Nanobody mutations against a fungal inhibitor I9 domain protein

A phenylalanine in a loop, next to an isoleucine and close to a tyrosine, was the most distinctive residue of this site on a fungal inhibitor I9 domain-containing protein. The binder was a 123-residue nanobody. All structures and outcomes here were computed, and none came from an assay.

Target: MRFSTSLLAAAFCAVLVQGKAPLESILVSYDKNTADSVVEAAKKAIIDAGGEITHEYSIFKGFAALAPAEAKASVASVDGATVEVDQEMHIASGSKP

Starting nanobody: QVQLVESGGGLAKPGGSLRLSCVATGTNDNIIIRGWYRQAPGKDRELVAEITIDGKINYADSVKGRFTISRDDAKNAVYLQMSDLKSEDTAVYYCNIIKYIRRGGREPPRSYWGQGTRVTVSS

The two are predicted to dock like this:
Amino acid sequence: MRFSTSLLAAAFCAVLVQGKAPLESILVSYDKNTADSVVEAAKKAIIDAGGEITHEYSIFKGFAALAPAEAKASVASVDGATVEVDQEMHIASGSKP
Amino acid sequence: QVQLVESGGGLAKPGGSLRLSCVATGTNDNIIIRGWYRQAPGKDRELVAEITIDGKINYADSVKGRFTISRDDAKNAVYLQMSDLKSEDTAVYYCNIIKYIRRGGREPPRSYWGQGTRVTVSS
């Protein structure tokens, strides 16, 4: 392990700020044959990582969430899951700063 | 190619009304949810209202009793009647649909967004 204790002390201050990790607005959806336990585990993973479930759908298996990148990646790795980031669909003009 | 075109935004006074419209083109089927979201400056986009193909309607708590969502399947349209407007309703309003790519497919549904229509409520 090459990390020094003084680097960890500075990172500790950054870790305190990390309690407000950036969240992305995502839609998570599943094949209709996906077990409900898979969907519930995904929601729990997002919440445990500091995210929030913003909407739950009943007509299809899925939900909307604010999720940190690591939870998004974990949820996206499950077969049958599709994760869309709202920002990819949000830019209408194609211009950005 | 799926396109959503919002209209009806504009300037209103507190207590006033506006009616937003959204027409989808490039698709007429496999749409299972139609909705409205909004994004105020400096805030995350939030759900305002949605209506499912089977007629279930959901509203954000902040708009219940003031806003009404409806749809016209023949026109491939969804509407938001906004009444008793408040300054807090100032935002860009986005039309959203969730649809399957093809009938009977195994893939999860996809989400599509319009470009937004601005609503400003000021005294």
């Amino acid at each position: 392990m090459r990390f020094s204790t003084s680097l960890l002390a500075a990172a500790f201050c950054a870790v305190l700020v990390q309690g407000k990790a950036p969240l992305e607005s995502i839609l998570v959806s599943y094949d209709k044959n996906t077990a409900d336990s898979v969907v519930e585990a995904a929601k729990k993973a997002i919440i445990d990582a500091g995210g929030e479930i913003t909407h739950e759908y009943s007509i299809f298996k899925g939900f909307a969430a604010l999720a940190p990148a690591e939870a998004k990646a974990s949820v996206a790795s499950v077969d049958g899951a599709t994760v869309e980031v709202d920002q990819e669909m949000h830019i209408a003009s194609g211009s950005k700063p | 190619q799926v396109q959503l075109v919002e209209s009806g935004g504009g300037l209103a006074k507190p207590g006033g009304s506006l009616r937003l419209s959204c027409v989808a083109t490039g698709t007429n089927d496999n749409i299972i949810i139609r909705g409205w979201y909004r994004q105020a400056p400096g805030k995350d986009r939030e759900l305002v209202a949605e209506i499912t193909i089977d007629g279930k309607i959901n509203y954000a708590d902040s708009v219940k009793g003031r806003f009404t969502i409806s749809r016209d399947d023949a026109k491939n349209a969804v509407y938001l009647q906004m009444s008793d407007l408040k300054s807090e309703d100032t935002a860009v309003y986005y039309c959203n649909i969730i649809k399957y790519i093809r009938r009977g497919g195994r893939e999860p549904p996809r989400s599509y967004w319009g470009q937004g229509t601005r609503v400003t409520v000021s005294s």

Numbering runs sequentially along each chain, with no antibody scheme. Mutations are always in the binder, and each trial was compared with the best design so far, called the reference.

Trial 1. Ile53Ser in CDR2 and Arg110His in CDR3 improved predicted binding, and both entered the reference. The starting design had no reliable placement on the target, whereas this one did. Ser53 only grazed target Ile59, and His110 only grazed target Glu84, so the new side chains' own contacts did little to explain the gain.

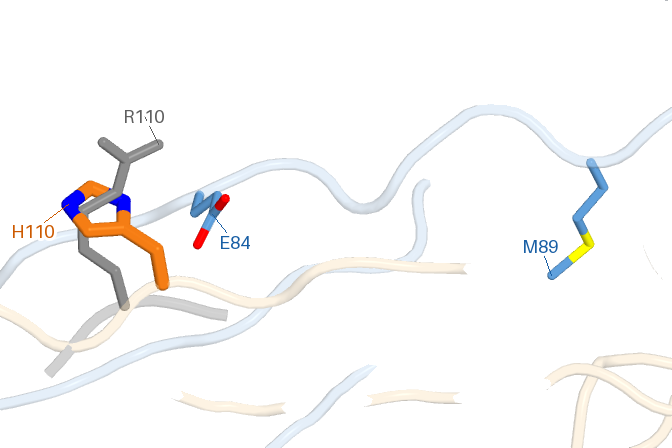
Arg110His near target Glu84 and Met89, with the old side chain gray, the new one orange and target residues blue. Only one of the repeated predictions is pictured each time, with dashes for its possible hydrogen bonds; the text counts only contacts that most of the models share.

Trial 2. With Ile98Ala, Pro108Phe and Ser111Tyr, all in CDR3, predicted binding was far weaker. Binder Ile98 had packed against target Tyr57 and Phe60, Pro108 against target Thr82, and the backbone of Ser111 had hydrogen-bonded to target Glu84. The variant could not be placed reliably. Trimming a hydrophobic contact while adding bulky rings may have spoiled the fit.

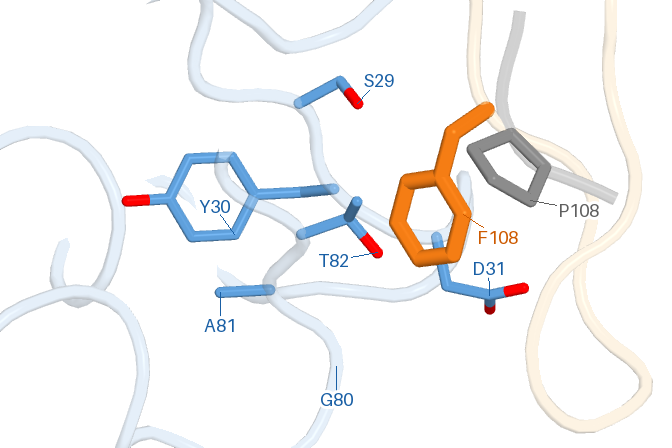
Pro108Phe beside target Ser29, Asp31 and Thr82.

Trial 3. Ile32Tyr and Ile33Asp in CDR1, together with Ser111Tyr, were computed to be highly unfavorable, leaving no dependable pose. Binder Ile32 had rested on target Ile59 and Phe60, and Ile33 on target Tyr57 and Ile59. Burying aspartate against such nonpolar groups is usually costly, although the tyrosines could also have contributed.

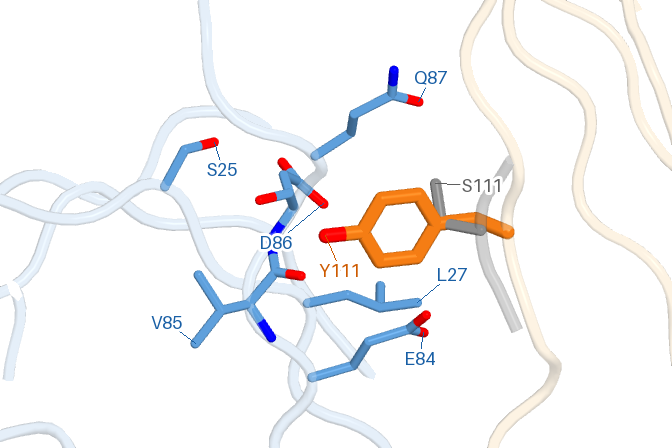
Ser111Tyr laid onto the earlier pose, near target Leu27, Glu84 and Asp86.

Trial 4. Glu50Asp and Ser53His in CDR2, plus Tyr100His in CDR3, sharply reduced predicted binding. Binder Glu50 had both packed on and hydrogen-bonded to target His55, while Ser53 and Tyr100 had only brushed target Ile59 and Phe60, respectively. The model no longer settled on a pose. Aspartate keeps the charge but is one carbon shorter, so it may have fallen short of His55.

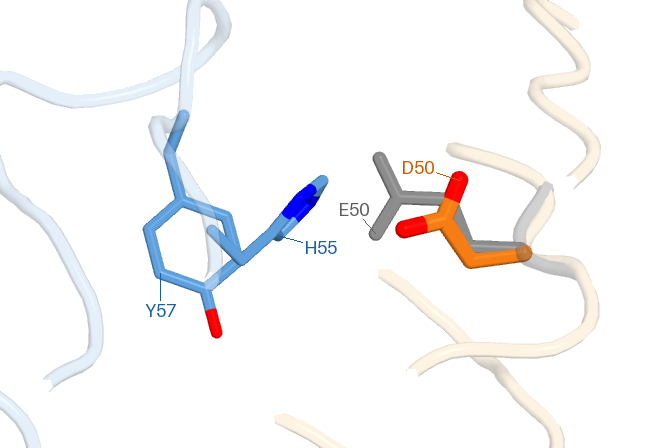
Glu50Asp laid onto the earlier pose, with target His55 and Tyr57.

Trial 5. The predicted effect of Pro109Gly and Ser111Asn in CDR3 was strongly negative, and the binding position became uncertain. The ring of binder Pro109 had lain against target Ser29 and Phe60. Glycine removes that surface and loosens the backbone, a plausible cause. Asparagine could in principle have kept the backbone hydrogen bond from Ser111 to target Glu84.

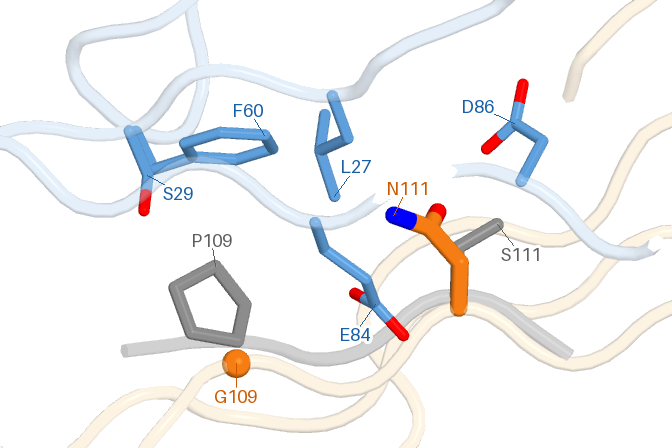
Pro109Gly and Ser111Asn laid onto the earlier pose, near target Ser29, Phe60 and Glu84.

Trial 6. Glu50Met, Ser53Val and Pro109Glu made predicted binding much weaker, with no credible pose. Methionine lacks the carboxylate that suited target His55, and glutamate at binder position 109 would bring negative charge beside target Phe60 and near Glu84. Either could have mattered more than the valine, which replaced a serine that hardly met the target.

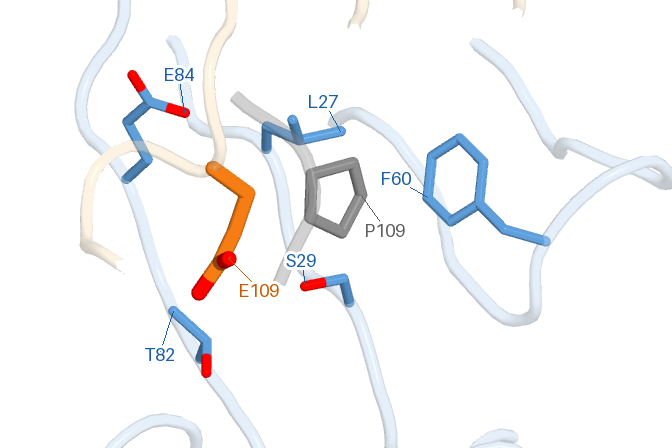
Pro109Glu laid onto the earlier pose, among target Leu27, Ser29, Phe60 and Glu84.

Trial 7. Tyr100Leu, Arg106Lys and Ser111Pro in CDR3 made predicted binding much stronger, and the variant became the reference. Leu100 gave up the tyrosine's faint contact with target Phe60, while Lys106 edged up to target Asp31, Gly80 and Thr82, where arginine had made no steady contact. Pro111 traded the backbone hydrogen bond to target Glu84 for packing on target Leu27. The pose shifted, bringing binder Ile98 and Pro109 onto Leu27 too, and binder Arg103 into a salt bridge with Glu84. Proline may have stiffened the loop in a shape that covered the leucine, but no mutation was tested alone.

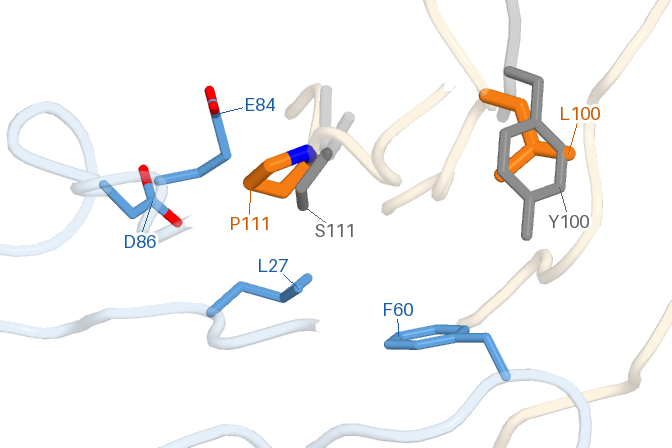
Ser111Pro and Tyr100Leu with target Leu27, Phe60, Glu84 and Asp86.

Trial 8. Glu50Arg and Pro109Asp were computed to be very unfavorable, and no reliable pose remained. The first reversed the charge facing target His55. The second put a carboxylate where proline had packed on target Leu27, Ser29 and Phe60. Both looked chemically mismatched, and their effects could not be separated.

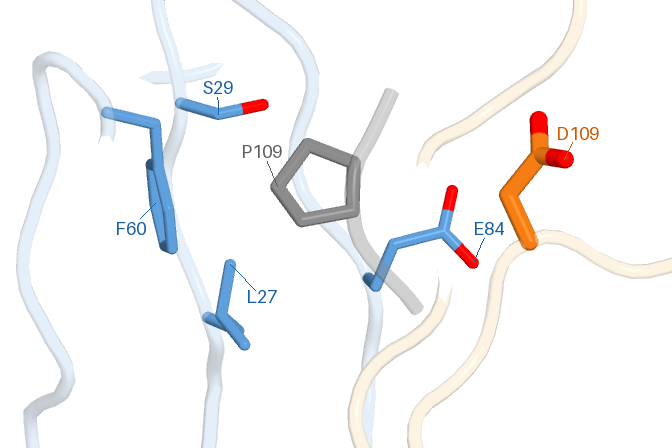
Pro109Asp laid onto the earlier pose, with target Leu27, Ser29, Phe60 and Glu84.

Trial 9. For Asn28Val in CDR1 and Pro108Val in CDR3, the predicted effect was positive, and both were carried forward. Binder position 28 made no lasting target contact before or after, and Val108 packed on target Thr82 as proline had. Elsewhere, binder Lys106 formed a salt bridge with target Asp31, while Pro109 came off target Leu27. Valine's more flexible backbone may have let the nearby lysine reach its partner.

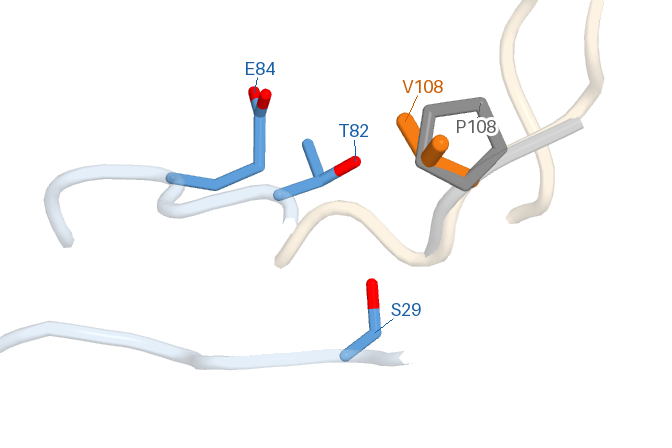
Pro108Val near target Ser29, Thr82 and Glu84.

Trial 10. Predicted binding was reduced by Ser53Ile, Arg103Ser and His110Ser. Binder Arg103 had packed and formed a salt bridge with target Glu84, and His110 had packed and hydrogen-bonded there. Ser103 lost steady contact and Ser110 only skimmed the glutamate, suggesting that serine was too short. Binder Ile98 also slipped off target Leu27 and Tyr57, while Ile53 grazed target Ile59 just as serine had.

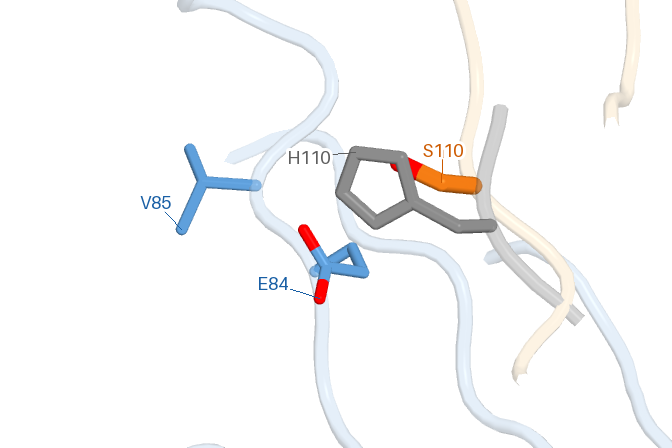
His110Ser beside target Glu84 and Val85.

Trial 11. Ile33Leu and Arg34Lys in CDR1 left predicted binding essentially unchanged, so the reference stayed. Binder Leu33 kept the packing on target Tyr57 but lost that on Ile59, and neither residue at 34 engaged the target steadily. Binder Lys106 added a hydrogen bond to target Thr82. A similarly sized hydrophobic residue seemed acceptable at 33.

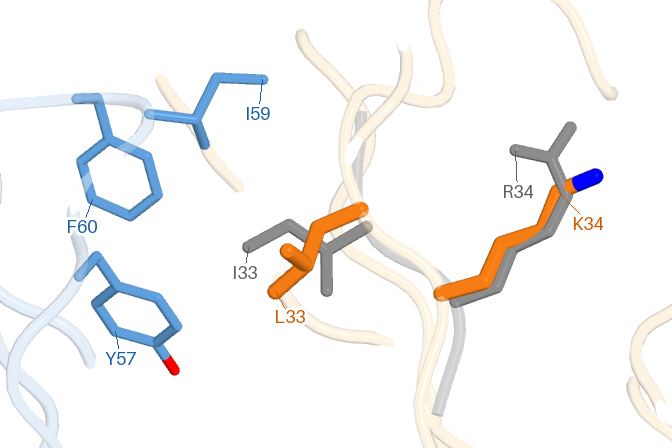
Ile33Leu and Arg34Lys near target Tyr57, Ile59 and Phe60.

Trial 12. After Lys106Arg and Val108Leu, predicted binding was far weaker. Arginine kept the salt bridge to target Asp31, and leucine still packed on target Thr82. However, binder Arg103 and His110 both stopped packing on target Glu84. The larger side chains may have nudged CDR3 away from it.

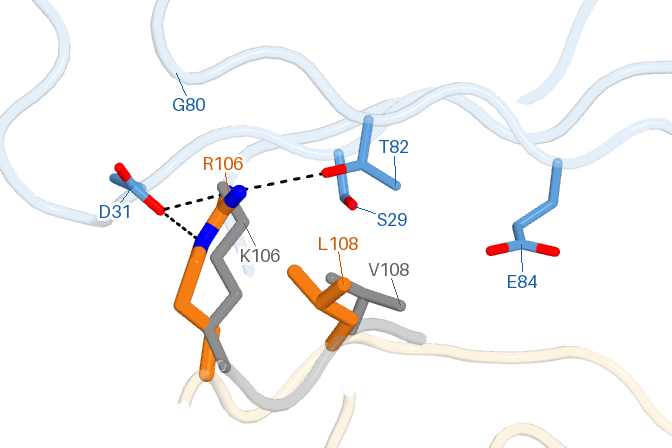
Lys106Arg and Val108Leu with target Asp31, Thr82 and Glu84.

Trial 13. Ile33Leu with Lys56Thr in CDR2 had a roughly neutral predicted effect and was not kept. Binder Leu33 again held target Tyr57 and let go of Ile59, while position 56 had no steady contact either way. Binder Ile98 lost its packing on target Leu27 without an evident net cost.

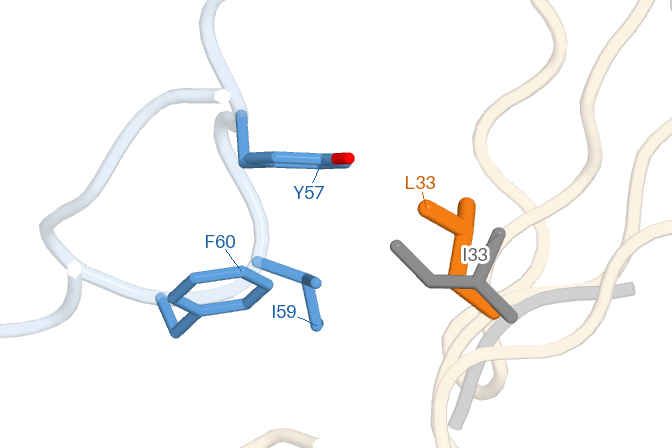
Ile33Leu beside target Tyr57, Ile59 and Phe60.

Trial 14. Lys106Arg paired with Val108Pro was computed to be unfavorable. Binder Arg106 retained the salt bridge to target Asp31, packed on Gly80, and hydrogen-bonded to Thr82 and the backbone of Gly80 and Ala81. Pro108 stayed on target Thr82. Yet binder Arg103 lost its packing on target Glu84, and Pro111 its packing on target Asp86, suggesting that a richer network at one spot came at the expense of the rest of the loop.

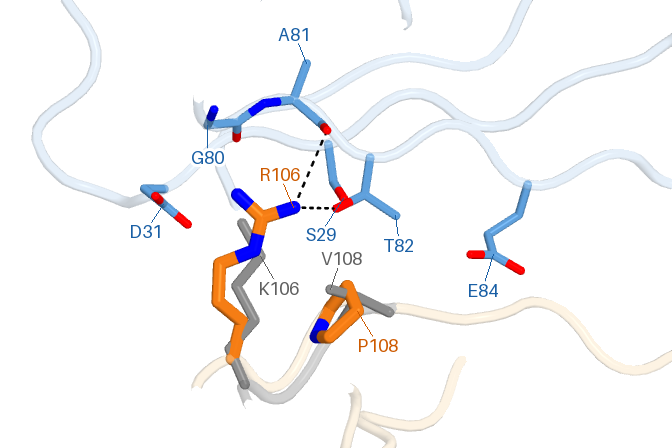
Lys106Arg and Val108Pro near target Asp31, Gly80, Ala81 and Thr82.

Trial 15. Arg102Asp and His110Arg in CDR3 had a negative predicted effect. Binder position 102 had no steady contact as either residue. Arg110 still packed on target Glu84, replacing histidine's hydrogen bond with a salt bridge, and binder Pro109 returned to target Leu27. These contacts did not explain the decline, though extra negative charge near an acidic surface might have played a part.

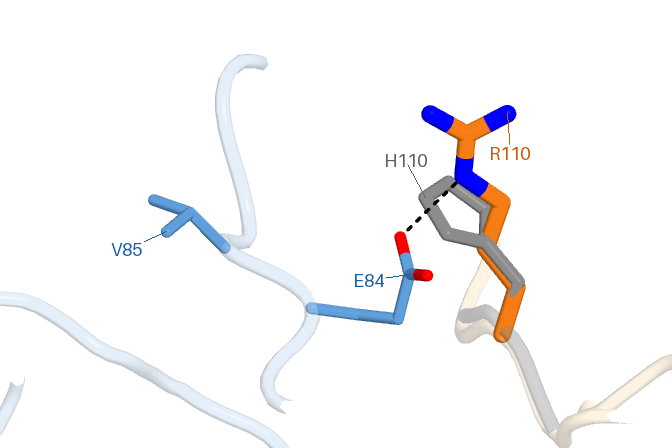
His110Arg with target Glu84 and Val85.

Trial 16. Ile33Trp, Val108Asn and Pro109Gln greatly reduced predicted binding, and the model could not place the variant with confidence. Tryptophan added considerable bulk where binder Ile33 had met target Tyr57 and Ile59. Polar amides replaced the nonpolar groups that had rested on target Thr82 (Val108) and on Ser29 and Phe60 (Pro109). Any of these could have upset the packing.

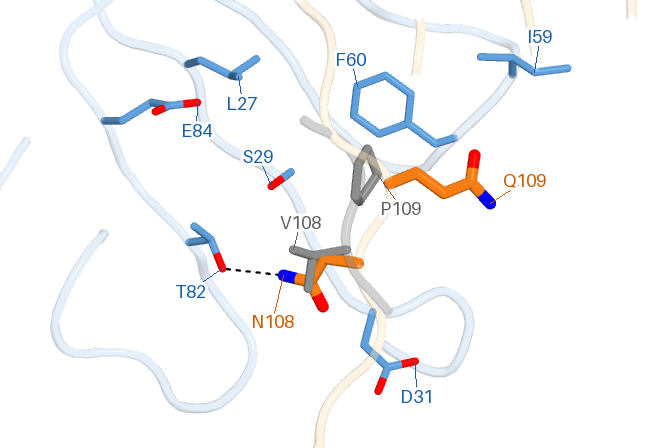
Pro109Gln and Val108Asn laid onto the earlier pose, near target Ser29, Phe60 and Thr82.

Trial 17. Predicted binding was weaker with Arg103Lys and Pro111Ala. Binder Lys103 preserved the salt bridge to target Glu84 but not arginine's packing, and Ala111 only brushed target Leu27 and Asp86, which proline had covered. New contacts from binder Lys106 to target Thr82 and framework Trp113 to target Glu88 apparently did not compensate.

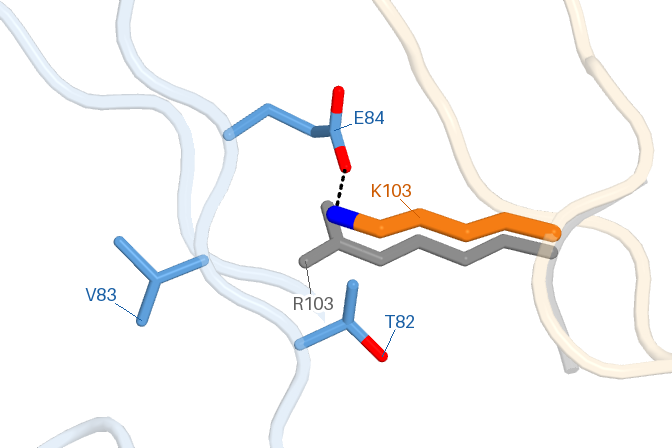
Arg103Lys near target Thr82, Val83 and Glu84.

The best design was the one from trial 9, carrying Asn28Val, Ile53Ser, Tyr100Leu, Arg106Lys, Pro108Val, Arg110His and Ser111Pro. Its predicted binding was far stronger than the start's, with moderate confidence in the interface.

Final nanobody: QVQLVESGGGLAKPGGSLRLSCVATGTVDNIIIRGWYRQAPGKDRELVAEITSDGKINYADSVKGRFTISRDDAKNAVYLQMSDLKSEDTAVYYCNIIKLIRRGGKEVPHPYWGQGTRVTVSS

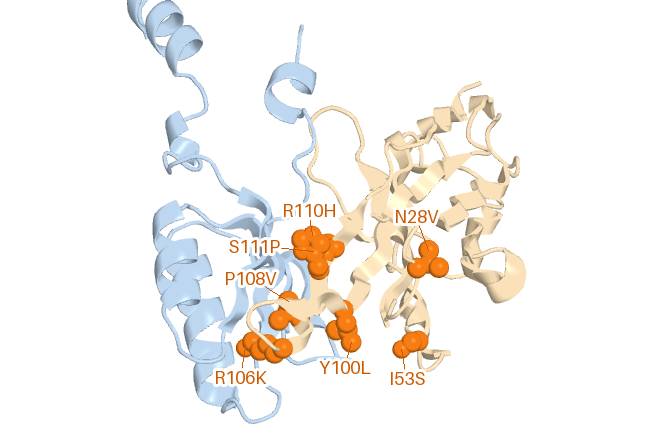
The final complex, with the target pale blue, the binder pale orange and side chains that differ from the start as orange spheres.

Overall, the predictions favored compact nonpolar side chains over target Leu27, Tyr57, Ile59 and Phe60: binder Ile32, Ile33 (or leucine), Ile98, Pro109 and Pro111. They favored Val108 on target Thr82, Glu50 facing target His55, Lys106 paired with target Asp31, and Arg103 and His110 both packing and bonding with target Glu84. Binder framework Arg45 and Trp113 also rested on target Met89, while binder Asp44 sat near the like charge of target Glu52. Neither framework arrangement was tested.

Because mutations always came in groups, the cautions are inferences. The predictions disfavored variants that put charged, polar or bulky residues on the hydrophobic patch, replaced Glu50 or Pro109, shortened the side chains around target Glu84, or gained contacts at Arg106 while loosening the rest of CDR3.